# Side-chain changes in an antibody against an SRPBCC domain protein

Target, an SRPBCC domain-containing protein from Alphaproteobacteria: MTQTQRADALDQNPVLRITRTFDAKPERVYAAFTNPGDLEKWFGPDGVNCIVHDIDPRPGGAYSFTMRGENGEEHPLSGIFKEVIKNQKLVYTWVWETGTMAGIETRVTLDFKAVSDGTELTLTHELLASETAVEMHNVGWSGSFDCLAVELINQPH

Starting antibody Fv: VH: EVQLVESGGGLVQPGGSLRLSCAASGFTISDYYIHWVRQAPGKGLEWVASIDTDDGSTSYADSVKGRFTISADTSKNTAYLQMNSLRAEDTAVYYCARQRTLETMGRDVLLGFDYWGQGTLVTVSS VL: DIQMTQSPSSLSASVGDRVTITCRASQSIGSDLAWYQQKPGKAPKLLIYSASILQSGVPSRFSGSRSGTDFTLTISSLQPEDFATYYCQQDNWSSPLTFGQGTKVEIK

Here is the predicted structure of the unmutated complex.
Amino acid sequence: MTQTQRADALDQNPVLRITRTFDAKPERVYAAFTNPGDLEKWFGPDGVNCIVHDIDPRPGGAYSFTMRGENGEEHPLSGIFKEVIKNQKLVYTWVWETGTMAGIETRVTLDFKAVSDGTELTLTHELLASETAVEMHNVGWSGSFDCLAVELINQPH
Amino acid sequence: EVQLVESGGGLVQPGGSLRLSCAASGFTISDYYIHWVRQAPGKGLEWVASIDTDDGSTSYADSVKGRFTISADTSKNTAYLQMNSLRAEDTAVYYCARQRTLETMGRDVLLGFDYWGQGTLVTVSS
Amino acid sequence: DIQMTQSPSSLSASVGDRVTITCRASQSIGSDLAWYQQKPGKAPKLLIYSASILQSGVPSRFSGSRSGTDFTLTISSLQPEDFATYYCQQDNWSSPLTFGQGTKVEIK
Repeated sequence: MTQTQRADALDQNPVLRITRTFDAKPERVYAAFTNPGDLEKWFGPDGVNCIVHDIDPRPGGAYSFTMRGENGEEHPLSGIFKEVIKNQKLVYTWVWETGTMAGIETRVTLDFKAVSDGTELTLTHELLASETAVEMHNVGWSGSFDCLAVELINQPH
Repeated sequence: EVQLVESGGGLVQPGGSLRLSCAASGFTISDYYIHWVRQAPGKGLEWVASIDTDDGSTSYADSVKGRFTISADTSKNTAYLQMNSLRAEDTAVYYCARQRTLETMGRDVLLGFDYWGQGTLVTVSS
Repeated sequence: DIQMTQSPSSLSASVGDRVTITCRASQSIGSDLAWYQQKPGKAPKLLIYSASILQSGVPSRFSGSRSGTDFTLTISSLQPEDFATYYCQQDNWSSPLTFGQGTKVEIK
């Protein structure tokens, strides 16, 4: 970084990558991301409720959620599944309808890897377009995964 | 370079008043919450007061409510703590610190106090 | 008010040791918890925010985790510069912000 990277055409979109190990088998962790009942129990950081309107986890299938915060504000979230490998991998688009990210299409990749007595989940979130957006989603995903960890302990099967 | 510099500490008698300043540089305080945190000699950290510099809303620890007033002057990029009716137990190093929130997944999330000033000592003694 | 109870209040350790400090909230605070390091005569320094996210410029040997209302700061391999006092803080704006009482990490 001795010469500043100030060429706009060379701006690198940072990629968010989070790796977490959960105490549940890949089948159970995968189901938590595809089952409406599970999603409504854990998805979102504390103080945020996920309302699942639709989810069709197959290539070309759509999903539509509303994330409702502590103050009652609602943030519609939707996308299209691009790749679905049962119990192993999900790729889908991620588009907020409102807020500073409104209308910006991003991409989420989830890789489910069996380890010891659990699952190593790798989240890769791309096309976020700014370091601020990466931080926003790092905080949101990290808080959501803390909630998922609790749900998987309470409902291991 | 982000900096916060406290000033206005000193020796004061019980019942007296003091005004602390927190001068900010390298950022605009109107984009942040500003906090005062104190530390009595040999003791832990105690939150004192906060201001949302955007809408002017404030909050205070019960131990100082009614005696201390936090304020901000965005034109001077400076926050203040007016301390009235001072007591011996108010003796401490007073730090100012900044905090921002980040909107994520339908709520504001607090990002901790990422920059602190060096502190200013207030001694309340007869 | 939300109480933050840190454990232990002090510990002695050697360079290279794995150090674990815990903090328990008296009620749910979600992930609204920060960890700070403070050296004598210095202001606190933010290490971890949102329970588990490493502040920029903080070495990767520091990590934070949450299980319900129990929070943990871990130093995977203690270095000479890590001898300090550590504080947790719940920073939920909707209630008084509170710090734990601190954990002093001393050289053995």

The site centred on a helical stretch of the target, which presented acidic E135 and D146 alongside nonpolar M136 and V139. A loop carrying P45, D46 and V48 and a strand carrying W96 lay nearby. All structures and binding effects described here were computational predictions, not measurements.

H: and L: mark the antibody's heavy and light chains, each numbered sequentially, and target residues have no prefix. Each step changed the baseline, the best design up to that point.

## Step 1: H:L111->I

H:L111, in CDR-H3, only grazed E135 and V139. With isoleucine there, the complex was predicted to bind far less tightly than the baseline. No reliable pose emerged. Such light contacts did not explain the loss, although branching next to the backbone may have disturbed the loop.

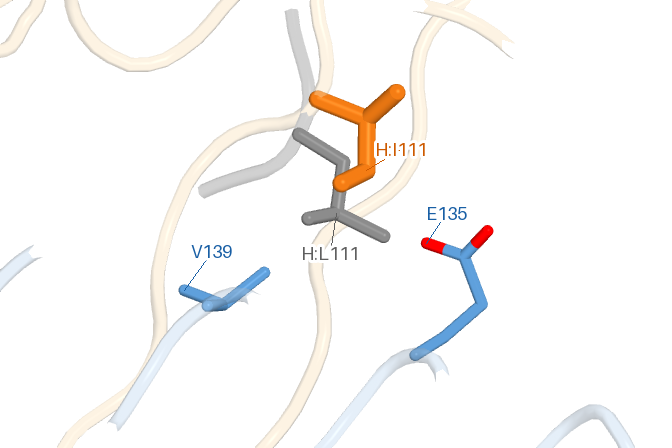
H:L111->I near E135 and V139, with the old side chain gray, the new one orange and target residues blue. The close-ups each come from a single predicted structure, whose polar contacts are dashed; the text follows the consensus of the predictions, so the two can differ.

## Step 2: H:L102->N

H:L102, also in CDR-H3, rested against E135, M136 and V139. Compared with the baseline, the asparagine variant ranked much lower for predicted binding. Its placement was uncertain. Asparagine is close to leucine in size but polar, and probably suited this largely nonpolar patch poorly.

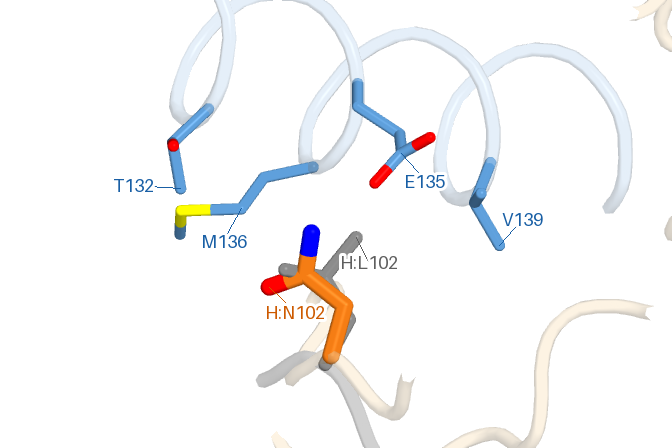
H:L102->N with T132, E135, M136 and V139.

## Step 3: L:S31->L

L:S31, in CDR-L1, made a hydrogen bond to D146. The leucine variant showed poorer predicted binding and could not be positioned with confidence. Leucine has no hydroxyl to donate that bond, and likely put a greasy group beside a charged one.

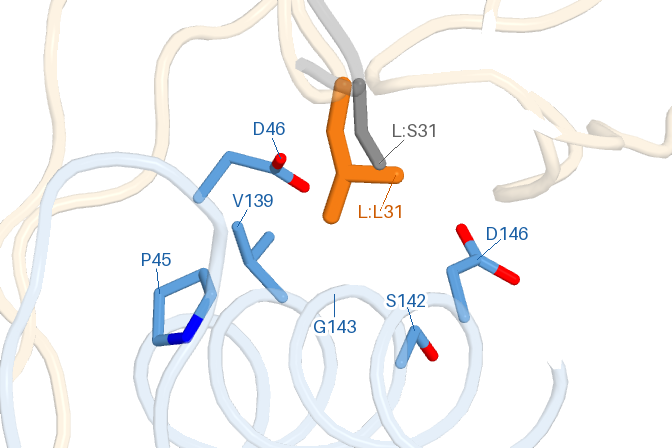
L:S31->L, laid onto the earlier design's pose, with P45, D46, V139, S142, G143 and D146.

## Step 4: H:T104->Y

H:T104, in CDR-H3, hydrogen-bonded to the M136 backbone and leaned on V139. With tyrosine, computed affinity was similar to the baseline's, and the change was not kept.

The ring lay against P45, M136 and G140, without the hydrogen bond. H:L111 and L:Y49 gained packing on E135, while H:M105 lost its contact with P45. Gains and losses apparently cancelled.

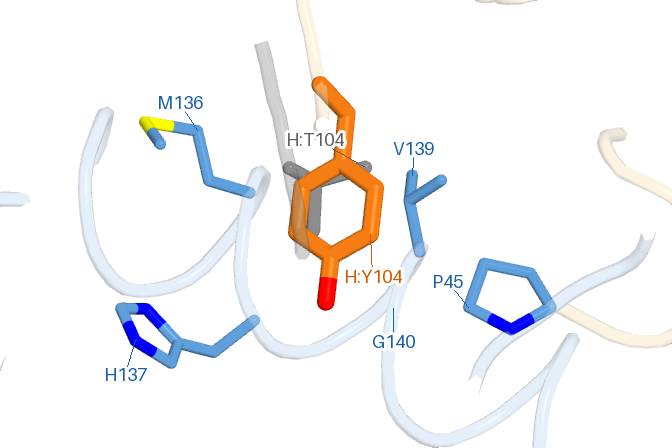
H:T104->Y with P45, M136, H137, V139 and G140.

## Step 5: H:R100->E

H:R100, in CDR-H3, formed a salt bridge with E135. Replacing it with glutamate sent predicted affinity down. No dependable pose was found, but the reversal presumably exchanged an attraction for repulsion between two acids.

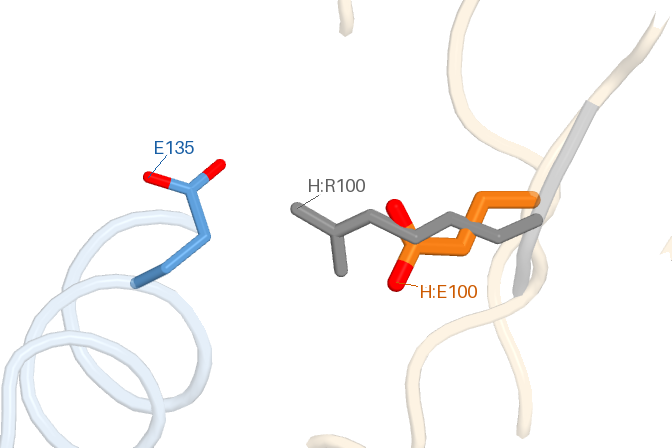
H:R100->E with E135.

## Step 6: L:N92->T

L:N92, in CDR-L3, had no stable contact with the target. The threonine variant was predicted to bind more tightly and became the baseline. Threonine made no lasting contact either, so the interface offered no explanation. An indirect effect on loop shape was one possibility.

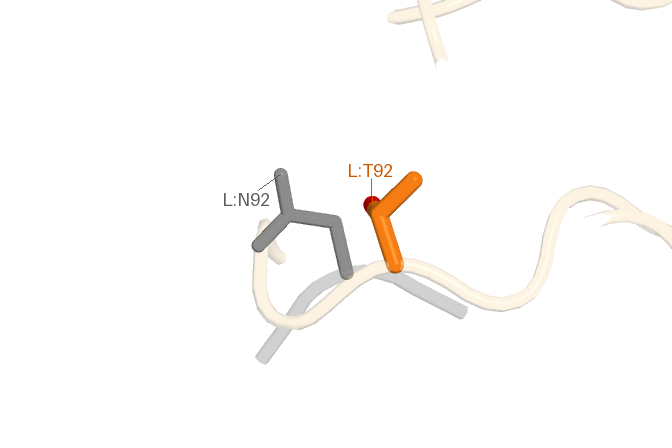
L:N92->T, with no target residue close enough to be drawn.

## Step 7: H:L111->F

Phenylalanine replaced the leucine that brushed E135 and V139. The variant ranked below the baseline for predicted binding.

The ring packed against E135, H:R100 gained a hydrogen bond to T132, and H:M105 reached M67. However, H:L102 lost its packing on E135 and V139, and H:T104 lost its bond to the M136 backbone. Together with step 1, this suggested that leucine's particular shape helped seat the rest of CDR-H3.

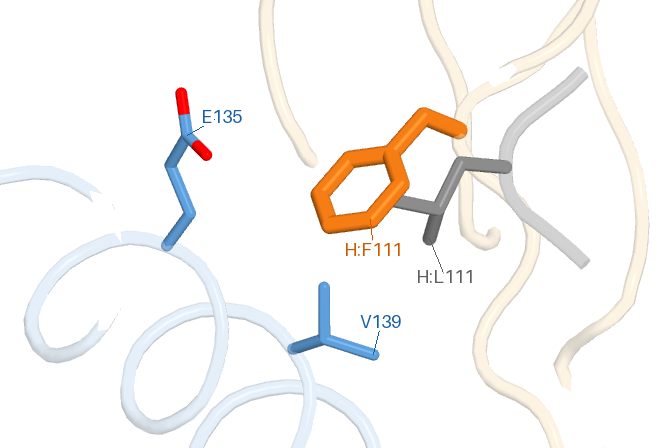
H:L111->F with E135 and V139.

## Step 8: H:R100->N

The arginine paired with E135 was changed to neutral asparagine. This variant showed poorer modelled binding. The shorter side chain held no steady target contact, so losing the salt bridge appeared costly even without added repulsion.

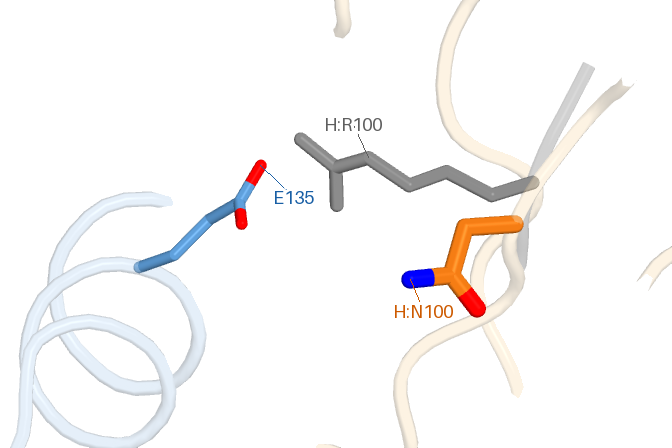
H:R100->N with E135.

## Step 9: L:I53->R

L:I53, in CDR-L2, sat against N138, V139 and S142. With arginine, expected affinity was far below the baseline's. The model gave no trustworthy pose. A long, charged side chain probably fitted badly where a compact hydrocarbon had covered the helix.

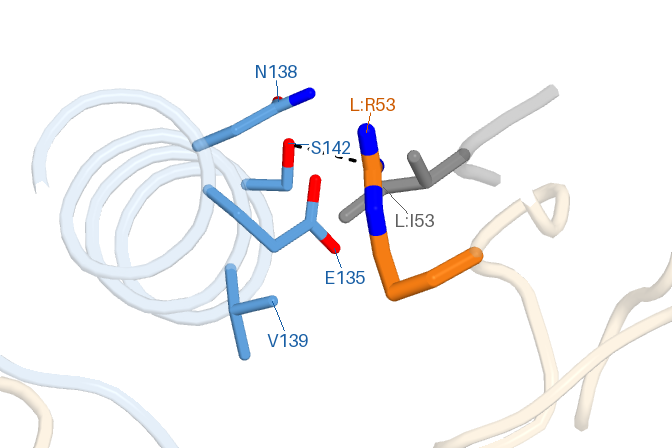
L:I53->R with E135, N138, V139 and S142.

## Step 10: H:L102->Y

Tyrosine replaced the leucine lying on E135, M136 and V139. Predicted affinity fell sharply, and the pose was unresolved. Since both a small amide and a large aromatic ring fared badly, this patch seemed to favor a medium-sized aliphatic side chain.

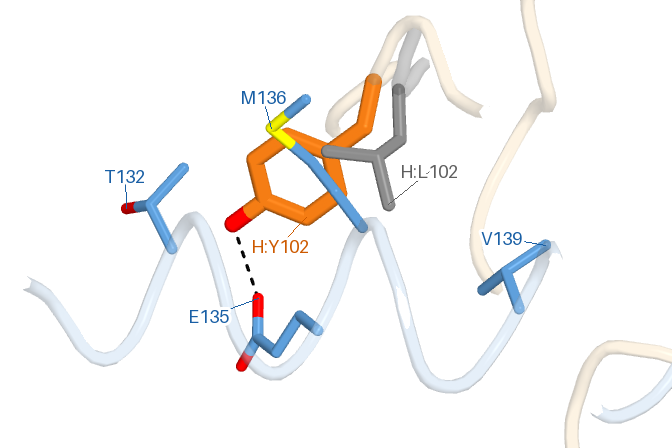
H:L102->Y with T132, E135, M136 and V139.

## Step 11: H:R100->H

The arginine bridging to E135 was changed to histidine. The complex was predicted to bind far less tightly than the baseline, and had no well-defined pose. Histidine is shorter and mostly uncharged at neutral pH. Like glutamate and asparagine, it lacked arginine's combination of reach and positive charge, though the contacts did not explain why it fared worst.

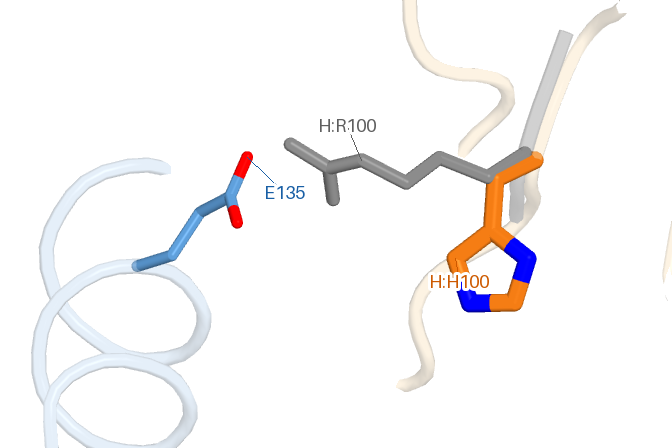
H:R100->H with E135.

## Step 12: H:M105->F

In the baseline, H:M105 of CDR-H3 nestled among P45, W94, W96, G140 and W141. The phenylalanine variant ranked higher for predicted binding and was carried forward with L:N92->T.

The ring kept all those contacts and added H137. A flat, rigid aromatic group likely filled this tryptophan-lined pocket better than flexible methionine did.

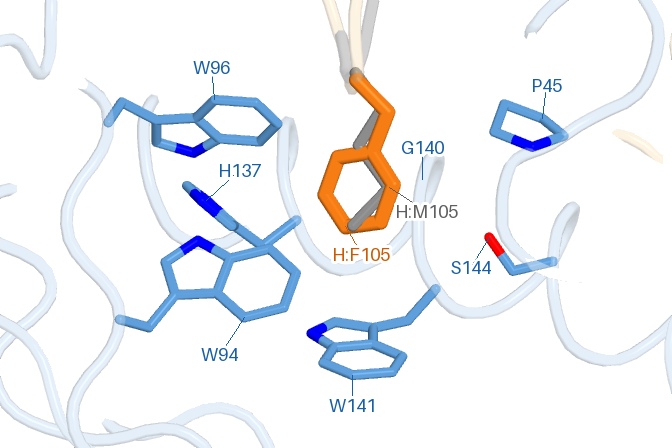
H:M105->F with P45, W94, W96, H137, G140, W141 and S144.

## Step 13: L:I53->Y

Tyrosine took the place of the isoleucine covering N138, V139 and S142. The variant showed much poorer predicted binding, with no convincing pose. Tyrosine and arginine are both larger and more polar than isoleucine, so either crowding or polarity could have accounted for both results.

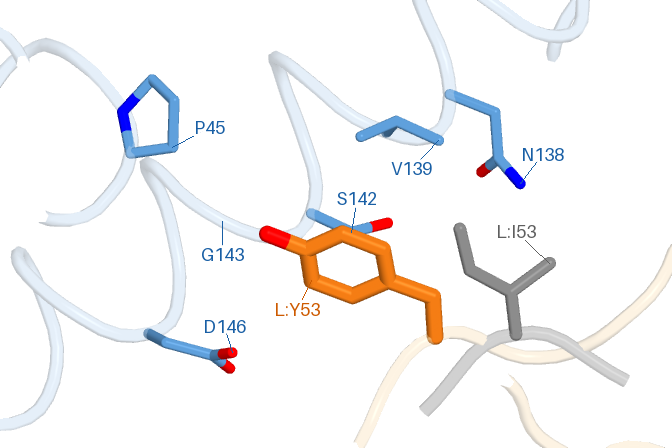
L:I53->Y with P45, N138, V139, S142, G143 and D146.

## Step 14: H:F105->N

The phenylalanine in the pocket of P45, W94, W96, H137, G140 and W141 was changed to asparagine. Computed affinity was far lower than the baseline's, and the binding geometry was uncertain. A small polar amide probably left the pocket underfilled, consistent with a need for nonpolar bulk.

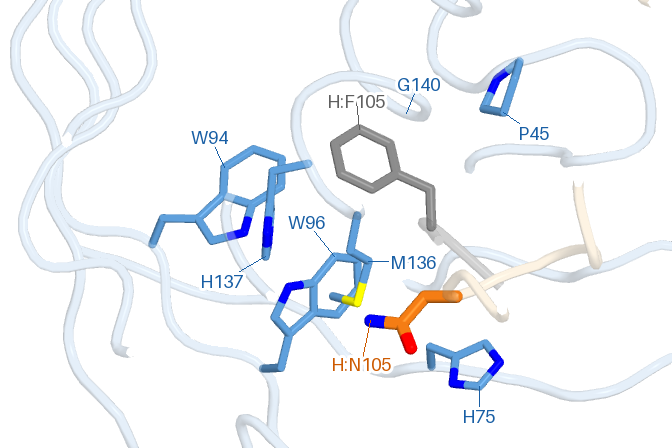
H:F105->N with P45, H75, W94, W96, M136, H137 and G140.

## Step 15: H:T104->S

In this baseline, H:T104 hydrogen-bonded to the backbones of M136 and G140 and packed against those residues and V139. Serine raised predicted affinity, and the change was kept.

Both hydrogen bonds survived, while packing on G140 was lost. H:R107 gained contact with P45 and H:V109 with V139, as H:L102 lost V139. Removing the methyl group may have let the loop settle while preserving the hydroxyl. The tyrosine result suggested that other packing could offset that hydroxyl's bonding, though without a net gain.

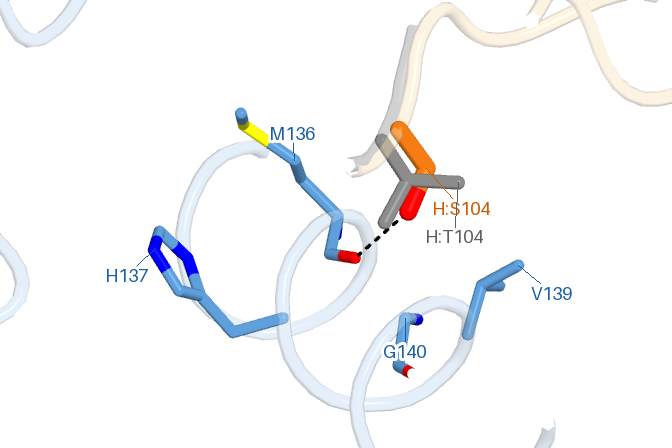
H:T104->S with M136, H137, V139 and G140.

## The combined design: H:T104->S/H:M105->F/L:N92->T

The best design had a confidently modelled interface and was predicted to bind far better than the starting antibody.

Final sequence: VH: EVQLVESGGGLVQPGGSLRLSCAASGFTISDYYIHWVRQAPGKGLEWVASIDTDDGSTSYADSVKGRFTISADTSKNTAYLQMNSLRAEDTAVYYCARQRTLESFGRDVLLGFDYWGQGTLVTVSS VL: DIQMTQSPSSLSASVGDRVTITCRASQSIGSDLAWYQQKPGKAPKLLIYSASILQSGVPSRFSGSRSGTDFTLTISSLQPEDFATYYCQQDTWSSPLTFGQGTKVEIK

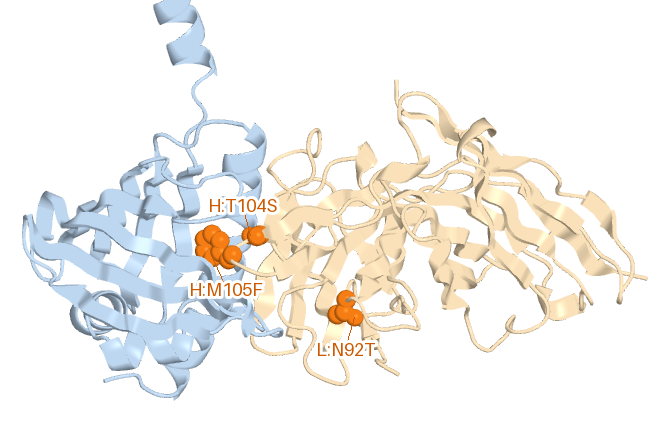
The whole final complex, with the target pale blue, the binder pale orange and the side chains that differ from the start as orange spheres.

## What this target wants from a binder

The predictions favored an aromatic ring at H:105 in the tryptophan-lined pocket, next to a small hydroxyl at H:104 bonding to the helix backbone. Along the helix, they favored leucine at H:102 and isoleucine at L:53. The target's acids were best met by arginine at H:100 for E135 and serine at L:31 for D146. The framework bonds from L:Y49 to E135 and L:R66 to D46 persisted but were not tested, nor were the contacts of H:R107 and H:V109.

Leucine at H:111 and threonine at L:92 were also preferred, despite little or no direct contact. The predictions argued against small polar residues at H:102 or H:105, large polar ones at H:102 or L:53, a nonpolar residue at L:31, and giving up the positive charge facing E135.